# Pairing a minibinder with a strand of secretion protein E

A glycine, the only residue without a side chain, lies amid the leucines of this site on General secretion pathway protein E from Betaproteobacteria. A 68-residue minibinder is modelled against the strand that holds it. All structures and effects on binding here are computed, not measured.

Target sequence: MLATLHTNDAASAVTRLTDMGVEPYLLASSLLGVLAQRLVRQLCPACKAPREEEGRTLYHPVGCEKCGHSGYTGRRGVYELLVVDDAIRTQIHDNAPDSEILRAGRANGMRTLRDDAERWLAAGNTSPEEVMRVTGGH

Starting binder: QDDEEELKEAIEFVEENGELPKVPVPVYEEIKDGKIYRVYRFGNILIVVEYDPEEEYPIIYFWRREEQ

The two are predicted to dock like this:
Amino acid sequence: MLATLHTNDAASAVTRLTDMGVEPYLLASSLLGVLAQRLVRQLCPACKAPREEEGRTLYHPVGCEKCGHSGYTGRRGVYELLVVDDAIRTQIHDNAPDSEILRAGRANGMRTLRDDAERWLAAGNTSPEEVMRVTGGH
Amino acid sequence: QDDEEELKEAIEFVEENGELPKVPVPVYEEIKDGKIYRVYRFGNILIVVEYDPEEEYPIIYFWRREEQ
Repeated sequence: MLATLHTNDAASAVTRLTDMGVEPYLLASSLLGVLAQRLVRQLCPACKAPREEEGRTLYHPVGCEKCGHSGYTGRRGVYELLVVDDAIRTQIHDNAPDSEILRAGRANGMRTLRDDAERWLAAGNTSPEEVMRVTGGH
Repeated sequence: QDDEEELKEAIEFVEENGELPKVPVPVYEEIKDGKIYRVYRFGNILIVVEYDPEEEYPIIYFWRREEQ
């Protein structure tokens, strides 16, 4: 089964609305924000294994009796919130592509799902495999 | 001011519930182009949850309510 590419994020959701026929001026005047949520599996603390990758330590699943050999126990949330401020509103009005909307959002402090997941990666609470699964690598 | 504060409260409501609760129930539900849209009223904000069967989790939109 072909998994979706996980391109359904907050910025792409805005451009998808215009592609579906919502007038840009209506979006710019009425849309206040877009929220995307995903769940990543939490690494089993008993058996997770460190590995040096790209100049940092990341953790990977192994599998043991405590986790039923899956390598994971529990889940954690990752969030992406796009707040439509004046800069984003202008981008929407101008029918900007999602890459420009993302840039404007990041300039105003927006974190993507991938960016938010980094906190769990850095803490060793989830794996690069899980982040790839829920974000599609973006 | 009021929109900014209400938006913050609406976002917190969504994040605290993970998935929107059965209470309040949606004020409107529609199936369009294979996707399910559930609309909830939160003060002056409409919370629109888009469920795509090809996606694992929904996208949530926060809209200002239209005035007549």

The binder's fourth strand pairs with the target's backbone around that glycine, Gly33, while its first helix covers target Leu32 and Leu81. Each trial mutates the parent, the best design so far, and only an improvement replaces it. Mutations and bare position numbers refer to the binder; three-letter names are the target's unless marked otherwise.

## The pairing strand

Problem: Consider isoleucine 11 to tyrosine, tyrosine 57 to valine and arginine 64 to glycine. Position 11 touches Leu81, 57 touches Arg38 and Leu39, and 64 meets Ser29, Ser30 and Leu32. Does this raise, lower or preserve predicted binding?

Solution: It lowers it. The new tyrosine adds Leu35 and valine keeps both partners, but glycine retains only a backbone bond to Ser30, possibly loosening the strand's end.

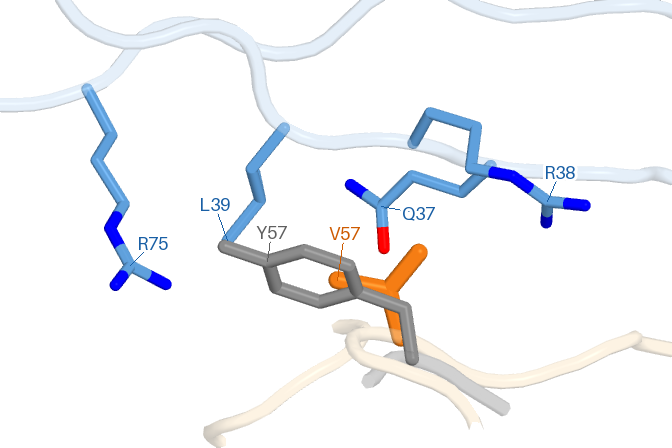
Tyrosine 57 to valine near Arg38 and Leu39, with the old side chain gray, the new orange and target residues blue. Here and below, any dashes link polar atoms that lie close in one sampled model; the text follows the consensus of the predictions, so the two can differ.

Problem: Glutamate 19 to tryptophan changes a loop residue with no steady contact, and tyrosine 57 to aspartate replaces the ring against Arg38 and Leu39. Is predicted binding stronger or weaker?

Solution: Neither; about equal. Tryptophan reaches Gln37, while aspartate bonds to Asn8 and forms a salt bridge with Arg38, perhaps offsetting lost packing.

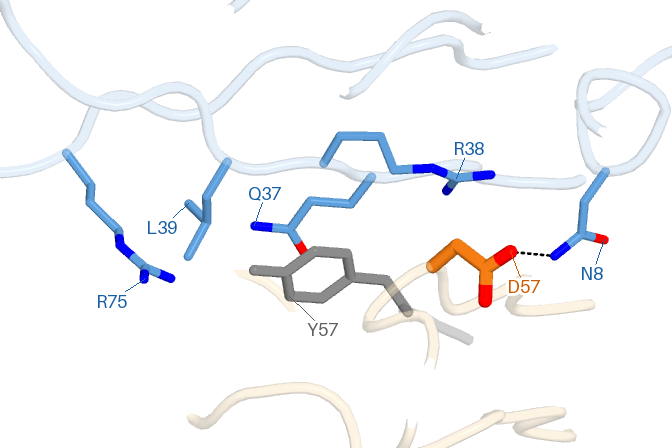
Tyrosine 57 to aspartate near Asn8 and Arg38.

Problem: Rate glutamate 56 to threonine, isoleucine 59 to phenylalanine and isoleucine 60 to tryptophan as positive, negative or null for predicted affinity. Position 56 pairs with Arg133, 59 touches Asn8, Asp9 and Ala36, and 60 bonds to Leu35's backbone.

Solution: Negative, most likely. The rings add contacts with Ala13, Leu35 and Gln37, but the Arg133 salt bridge disappears. That loss or the added bulk may be responsible.

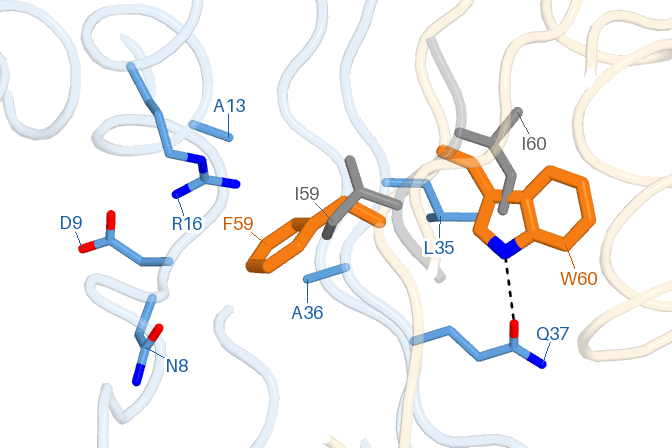
Isoleucine 59 to phenylalanine and isoleucine 60 to tryptophan near Ala13, Leu35 and Gln37.

Problem: Say whether leucine 7 to lysine, glutamate 54 to lysine and isoleucine 59 to glutamine raise predicted binding. Position 7 covers Leu32, 54 has no steady partner, and 59 meets Asn8, Asp9 and Ala36.

Solution: They don't; they lower it sharply, leaving no reliable placement for the binder. Making two hydrophobic contacts polar is a plausible cause.

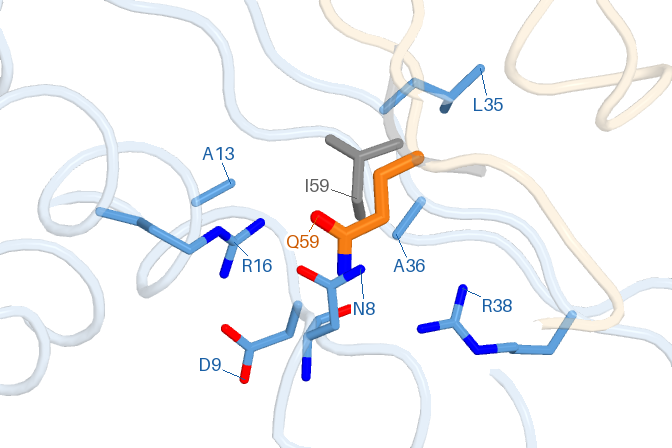
Isoleucine 59 to glutamine, overlaid on the parent's pose near Asn8, Asp9 and Ala36.

Problem: Consider leucine 7 to tryptophan, phenylalanine 62 to asparagine and arginine 64 to tyrosine. All three originals contact Leu32, with 62 also covering Gly33 and 64 bonding to Ser29 and Ser30. Does predicted binding rise, fall or hold?

Solution: It falls steeply, and the complex becomes uncertain. A glycine leaves room for a ring from the neighboring strand, so removing that ring may contribute.

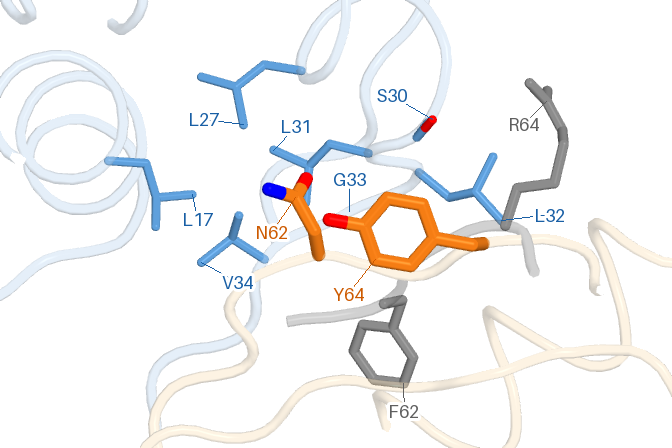
Arginine 64 to tyrosine and phenylalanine 62 to asparagine, overlaid on the parent's pose near Ser30 and Gly33.

## The hydrophobic surfaces flanking the strand

Problem: Take glutamate 15 to isoleucine, glutamate 19 to tryptophan and tryptophan 63 to phenylalanine. Helix position 15 grazes Leu35 and Tyr79, 19 lacks a steady partner, and 63 touches Leu17, Leu27, Ser30 and Leu31. Is predicted binding stronger or weaker?

Solution: Stronger, and all three mutations enter the parent. Isoleucine rests on Tyr79, tryptophan brushes Gln37, and phenylalanine gives up only Leu17. Binder Tyr37 also gains Met20. Hydrophobic packing on Tyr79 may help, though no mutation is isolated.

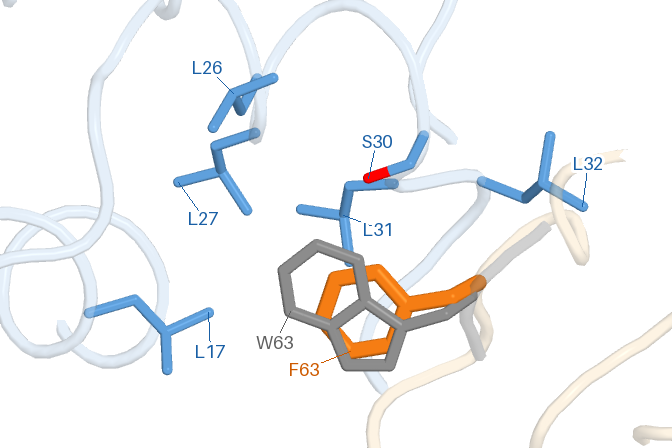
Tryptophan 63 to phenylalanine near Leu17, Leu27 and Leu31.

Problem: Rate leucine 7 to glutamate, tryptophan 19 to glycine and phenylalanine 63 to tyrosine for predicted affinity. Position 7 touches Leu32, 19 brushes Gln37, and 63 meets Leu27, Ser30 and Leu31.

Solution: Negative, most likely. These contacts persist and so don't explain the drop. Placing polar groups against leucines may be costly.

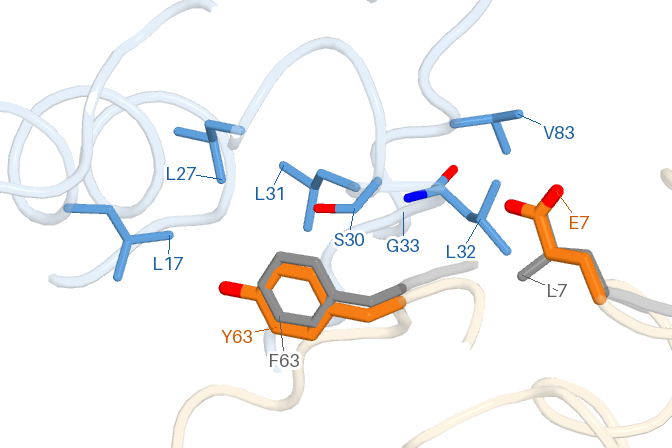
Phenylalanine 63 to tyrosine and leucine 7 to glutamate near Leu27, Leu31 and Leu32.

Problem: Say whether tyrosine 37 to leucine, glutamate 56 to threonine and arginine 64 to glycine raise predicted binding. Position 37, on the second strand, touches Met20, 56 grazes Arg133, and 64 meets Ser30 and Leu32.

Solution: They don't; they lower it. Of those contacts only the Ser30 backbone bond survives, suggesting that peripheral losses add up.

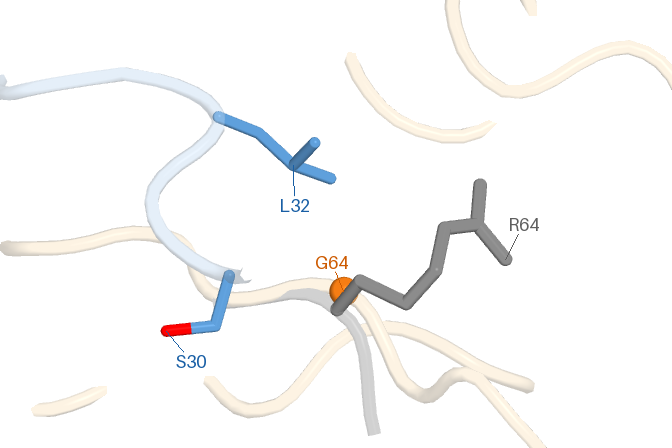
Arginine 64 to glycine near Ser30 and Leu32.

Problem: Consider leucine 7 to isoleucine, isoleucine 15 to leucine and phenylalanine 63 to leucine. The originals touch Leu32, Tyr79 and the Leu27 patch, respectively. Is predicted binding raised, lowered or preserved?

Solution: Lowered. Both helix positions keep their partners, but 63 loses Leu27, hinting that leucine is too small there.

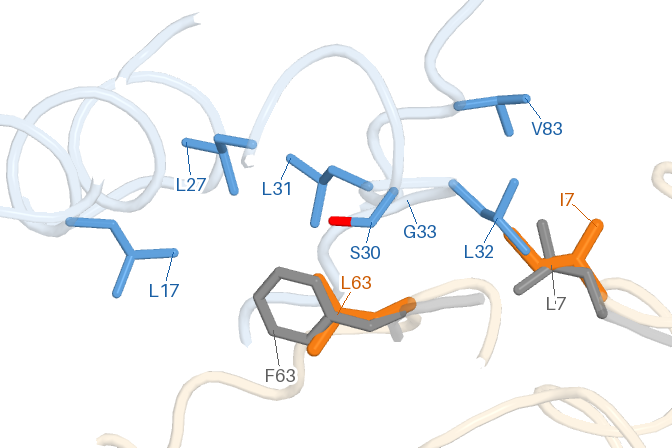
Phenylalanine 63 to leucine and leucine 7 to isoleucine near Leu27 and Leu32.

## The rings around target Gly33

Problem: Take leucine 7 to asparagine, tyrosine 61 to threonine and phenylalanine 62 to valine. Position 7 covers Leu32, 61 nestles among Ala13, Leu17, Leu31 and Val34, and 62 covers Gly33. Is predicted binding stronger or weaker?

Solution: Much weaker, with no dependable pose. Shrinking all three side chains probably removes too much hydrophobic surface.

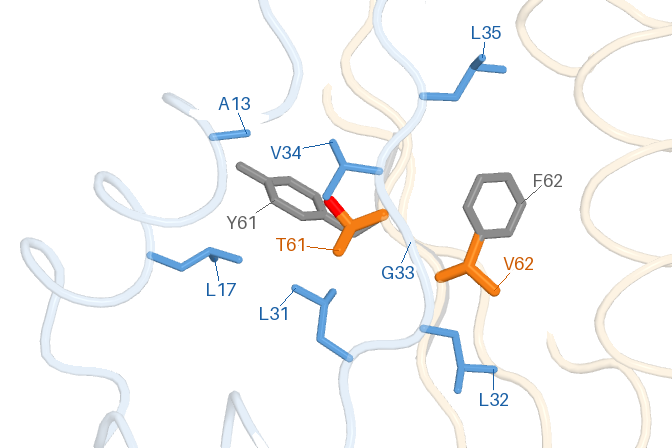
Phenylalanine 62 to valine and tyrosine 61 to threonine, overlaid on the parent's pose near Leu17 and Gly33.

Problem: Rate isoleucine 15 to glutamate and phenylalanine 62 to leucine for predicted affinity. The old side chains rest on Tyr79 and Gly33, respectively.

Solution: Negative, most likely. Both contacts remain and 15 adds a hydrogen bond to Tyr79, so lost partners don't explain it. Glutamate and leucine may cover these surfaces less well.

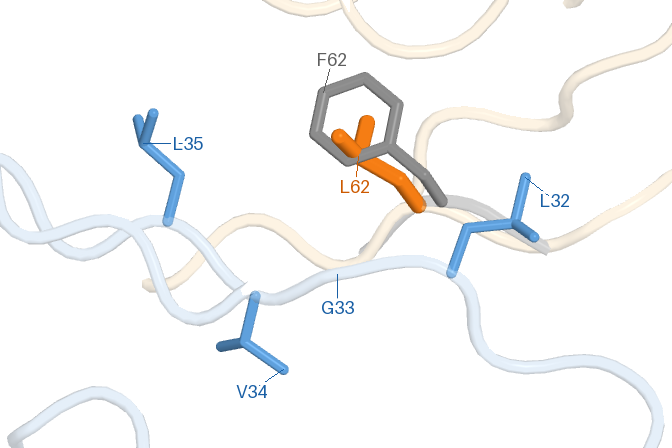
Phenylalanine 62 to leucine near Gly33 and Leu35.

Problem: Say whether proline 58 to arginine and phenylalanine 62 to tyrosine raise predicted binding. Proline only grazes Gln37, while phenylalanine covers Gly33.

Solution: They don't; the prediction is flat. Tyrosine still covers Gly33, and arginine adds a backbone bond to Gln37. Lost packing on Met20 and Leu39 may cancel any gain.

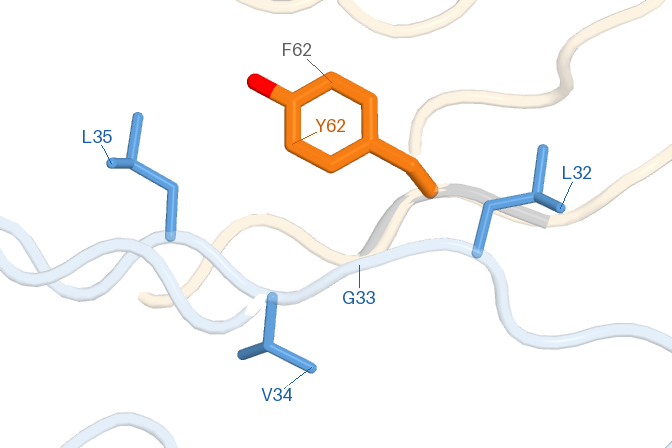
Phenylalanine 62 to tyrosine near Gly33 and Leu35.

Problem: Consider phenylalanine 62 to asparagine, over Gly33, with glutamate 66 to arginine, in the tail that skims Ser29. Does predicted binding rise, fall or hold?

Solution: It plunges, and the binder cannot be placed with confidence. This is the second collapse with asparagine at 62, which implicates the missing ring without proving it.

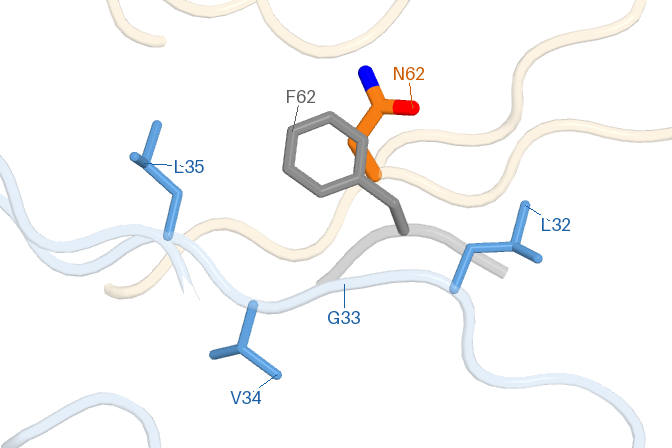
Phenylalanine 62 to asparagine, overlaid on the parent's pose near Gly33.

## The polar rim and strand alignment

Problem: Take valine 14 to proline, glutamate 50 to aspartate and glutamate 55 to leucine. Position 14 grazes Leu35, 50 forms a salt bridge with Arg16, and 55 bonds to Asn8. Is predicted binding stronger or weaker?

Solution: Weaker. The bridge survives, and leucine touches Asn8 and Arg16 without the hydrogen bond. Proline loses Leu35 and may distort the binder's helix.

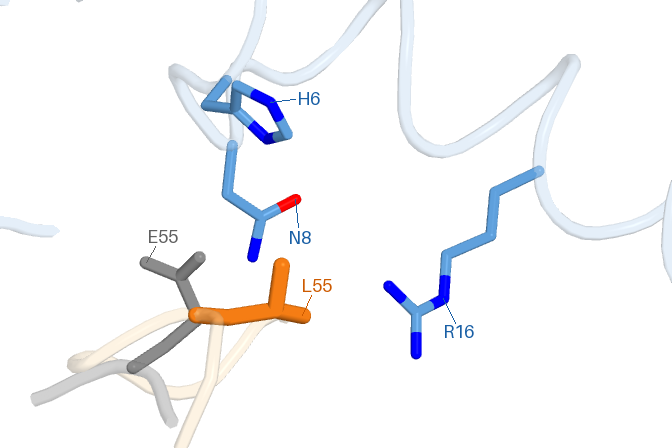
Glutamate 55 to leucine near His6, Asn8 and Arg16.

Problem: Rate isoleucine 11 to valine, glutamate 55 to aspartate and glutamate 56 to aspartate for predicted affinity. The originals contact Leu81, Asn8 and, faintly, Arg133.

Solution: Null, most likely. Valine keeps Leu81 and binder Leu7 gains Val83. Neither aspartate holds a partner, suggesting those rim contacts are dispensable.

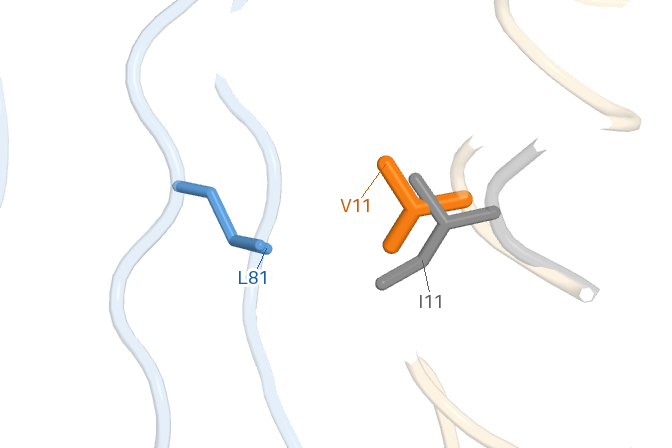
Isoleucine 11 to valine beside Leu81.

Problem: Say whether lysine 35 to aspartate, tyrosine 61 to leucine and phenylalanine 63 to leucine raise predicted binding. The lysine sits near the similarly charged Arg16, and the rings fill the patch around Leu17, Leu27 and Leu31.

Solution: They don't; they lower it. The repulsion goes, but the strand slips, pairing 61 with Leu35 and 63 with Leu32 and Gly33. The rings probably supply packing that leucines cannot replace.

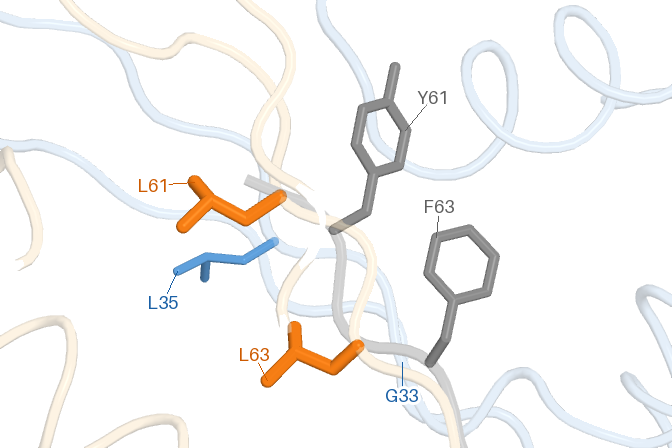
Phenylalanine 63 to leucine and tyrosine 61 to leucine near Gly33 and Leu35, with the parent overlaid on the new pose.

Problem: Consider tryptophan 19 to glutamine, glutamate 55 to glutamine and arginine 64 to threonine. Position 19 brushes Gln37, 55 bonds to Asn8, and 64 meets Ser30 and Leu32. Is predicted binding raised, lowered or preserved?

Solution: Preserved, although the pose shifts. Position 19 skims Leu39, 55 disengages, and threonine touches Ser30 and Leu31. A backbone bond from 59 to Gln37 may compensate for the one lost between 60 and Leu35.

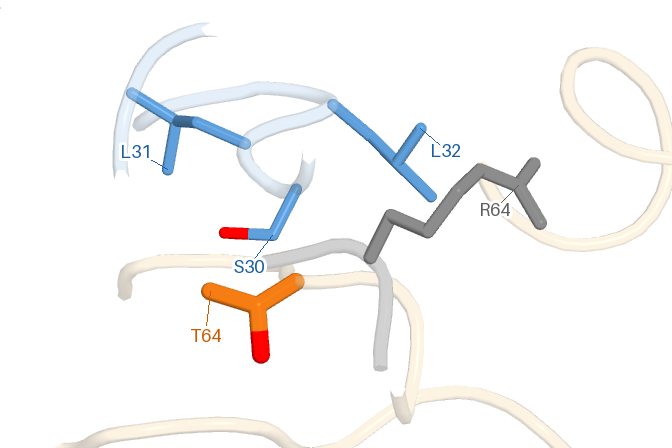
Arginine 64 to threonine near Ser30, Leu31 and Leu32, with the parent overlaid on the new pose.

Problem: Take isoleucine 11 to valine, against Leu81, and proline 58 to alanine, in light contact with Gln37. Is predicted binding stronger or weaker?

Solution: Stronger, and both mutations enter the parent. Valine keeps Leu81, binder Leu7 gains Val83, and binder Glu55 and Glu56 bond to Arg38. Alanine has the backbone NH that proline lacks and pairs with Gln37, plausibly extending the sheet. However, that bond and this valine each appear in an earlier neutral trial, so neither earns sole credit.

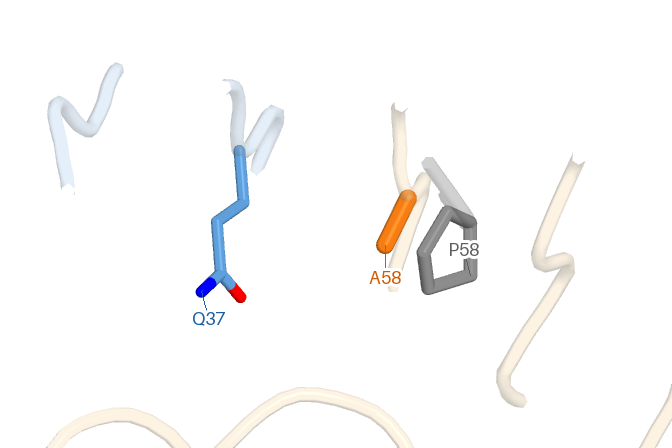
Proline 58 to alanine beside Gln37.

Problem: Rate glutamate 55 to aspartate and tyrosine 57 to aspartate for predicted affinity. Position 55 bonds to Arg38, and 57 touches Asn8 and Arg38.

Solution: Null, most likely. Position 57 gains a salt bridge to Arg38 while 55 and 56 lose their hydrogen bonds to it, apparently an even trade.

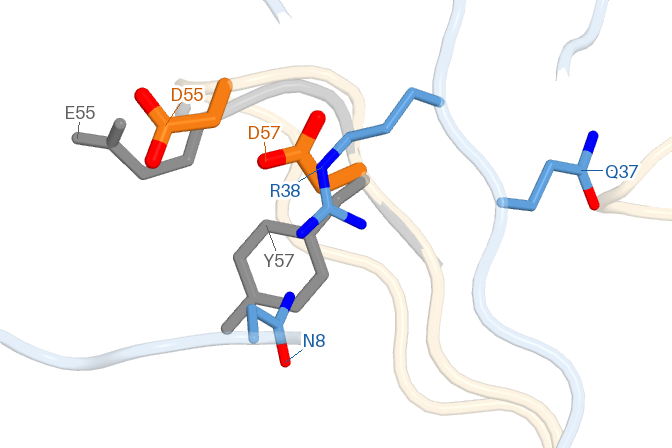
Tyrosine 57 to aspartate and glutamate 55 to aspartate near Asn8 and Arg38.

## The whole interface

The best design carries isoleucine 11 to valine, glutamate 15 to isoleucine, glutamate 19 to tryptophan, proline 58 to alanine and tryptophan 63 to phenylalanine. Its interface is confidently modelled, and its predicted binding is far better than the starting binder's.

Final binder: QDDEEELKEAVEFVIENGWLPKVPVPVYEEIKDGKIYRVYRFGNILIVVEYDPEEEYAIIYFFRREEQ

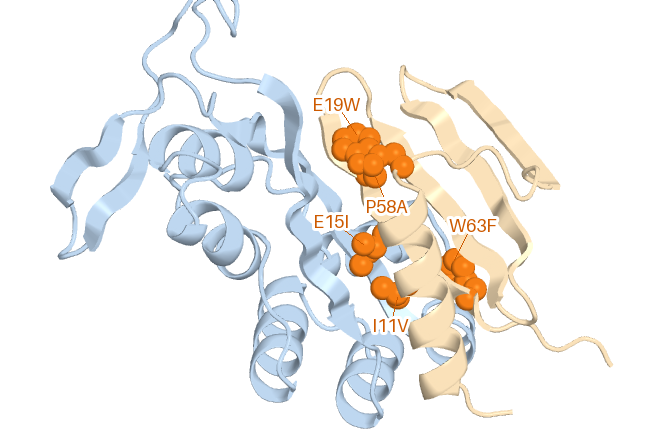
The final complex, with the target pale blue, the binder pale orange and side chains that differ from the start as orange spheres.

The predictions favor a strand that pairs with the target's backbone from Ser30 to Gln37, through binder positions 58, 60, 62 and 64. They favor aromatic rings at its center: tyrosine at 61 against Leu17 and Val34, phenylalanine or tyrosine at 62 over Gly33, and phenylalanine at 63 against Leu27 and Leu31. On the helix, they favor aliphatic side chains at 7, 11 and 15, covering Leu32, Leu81 and Tyr79. The rim at 55 to 57 is more forgiving and accepts aspartate.

Because the mutations come in groups, the warnings are inferences. The predictions argue against shrinking the central rings, especially to asparagine or valine at 62, and against polar residues at 7, proline within the helix or pairing strand, and glycine at 64.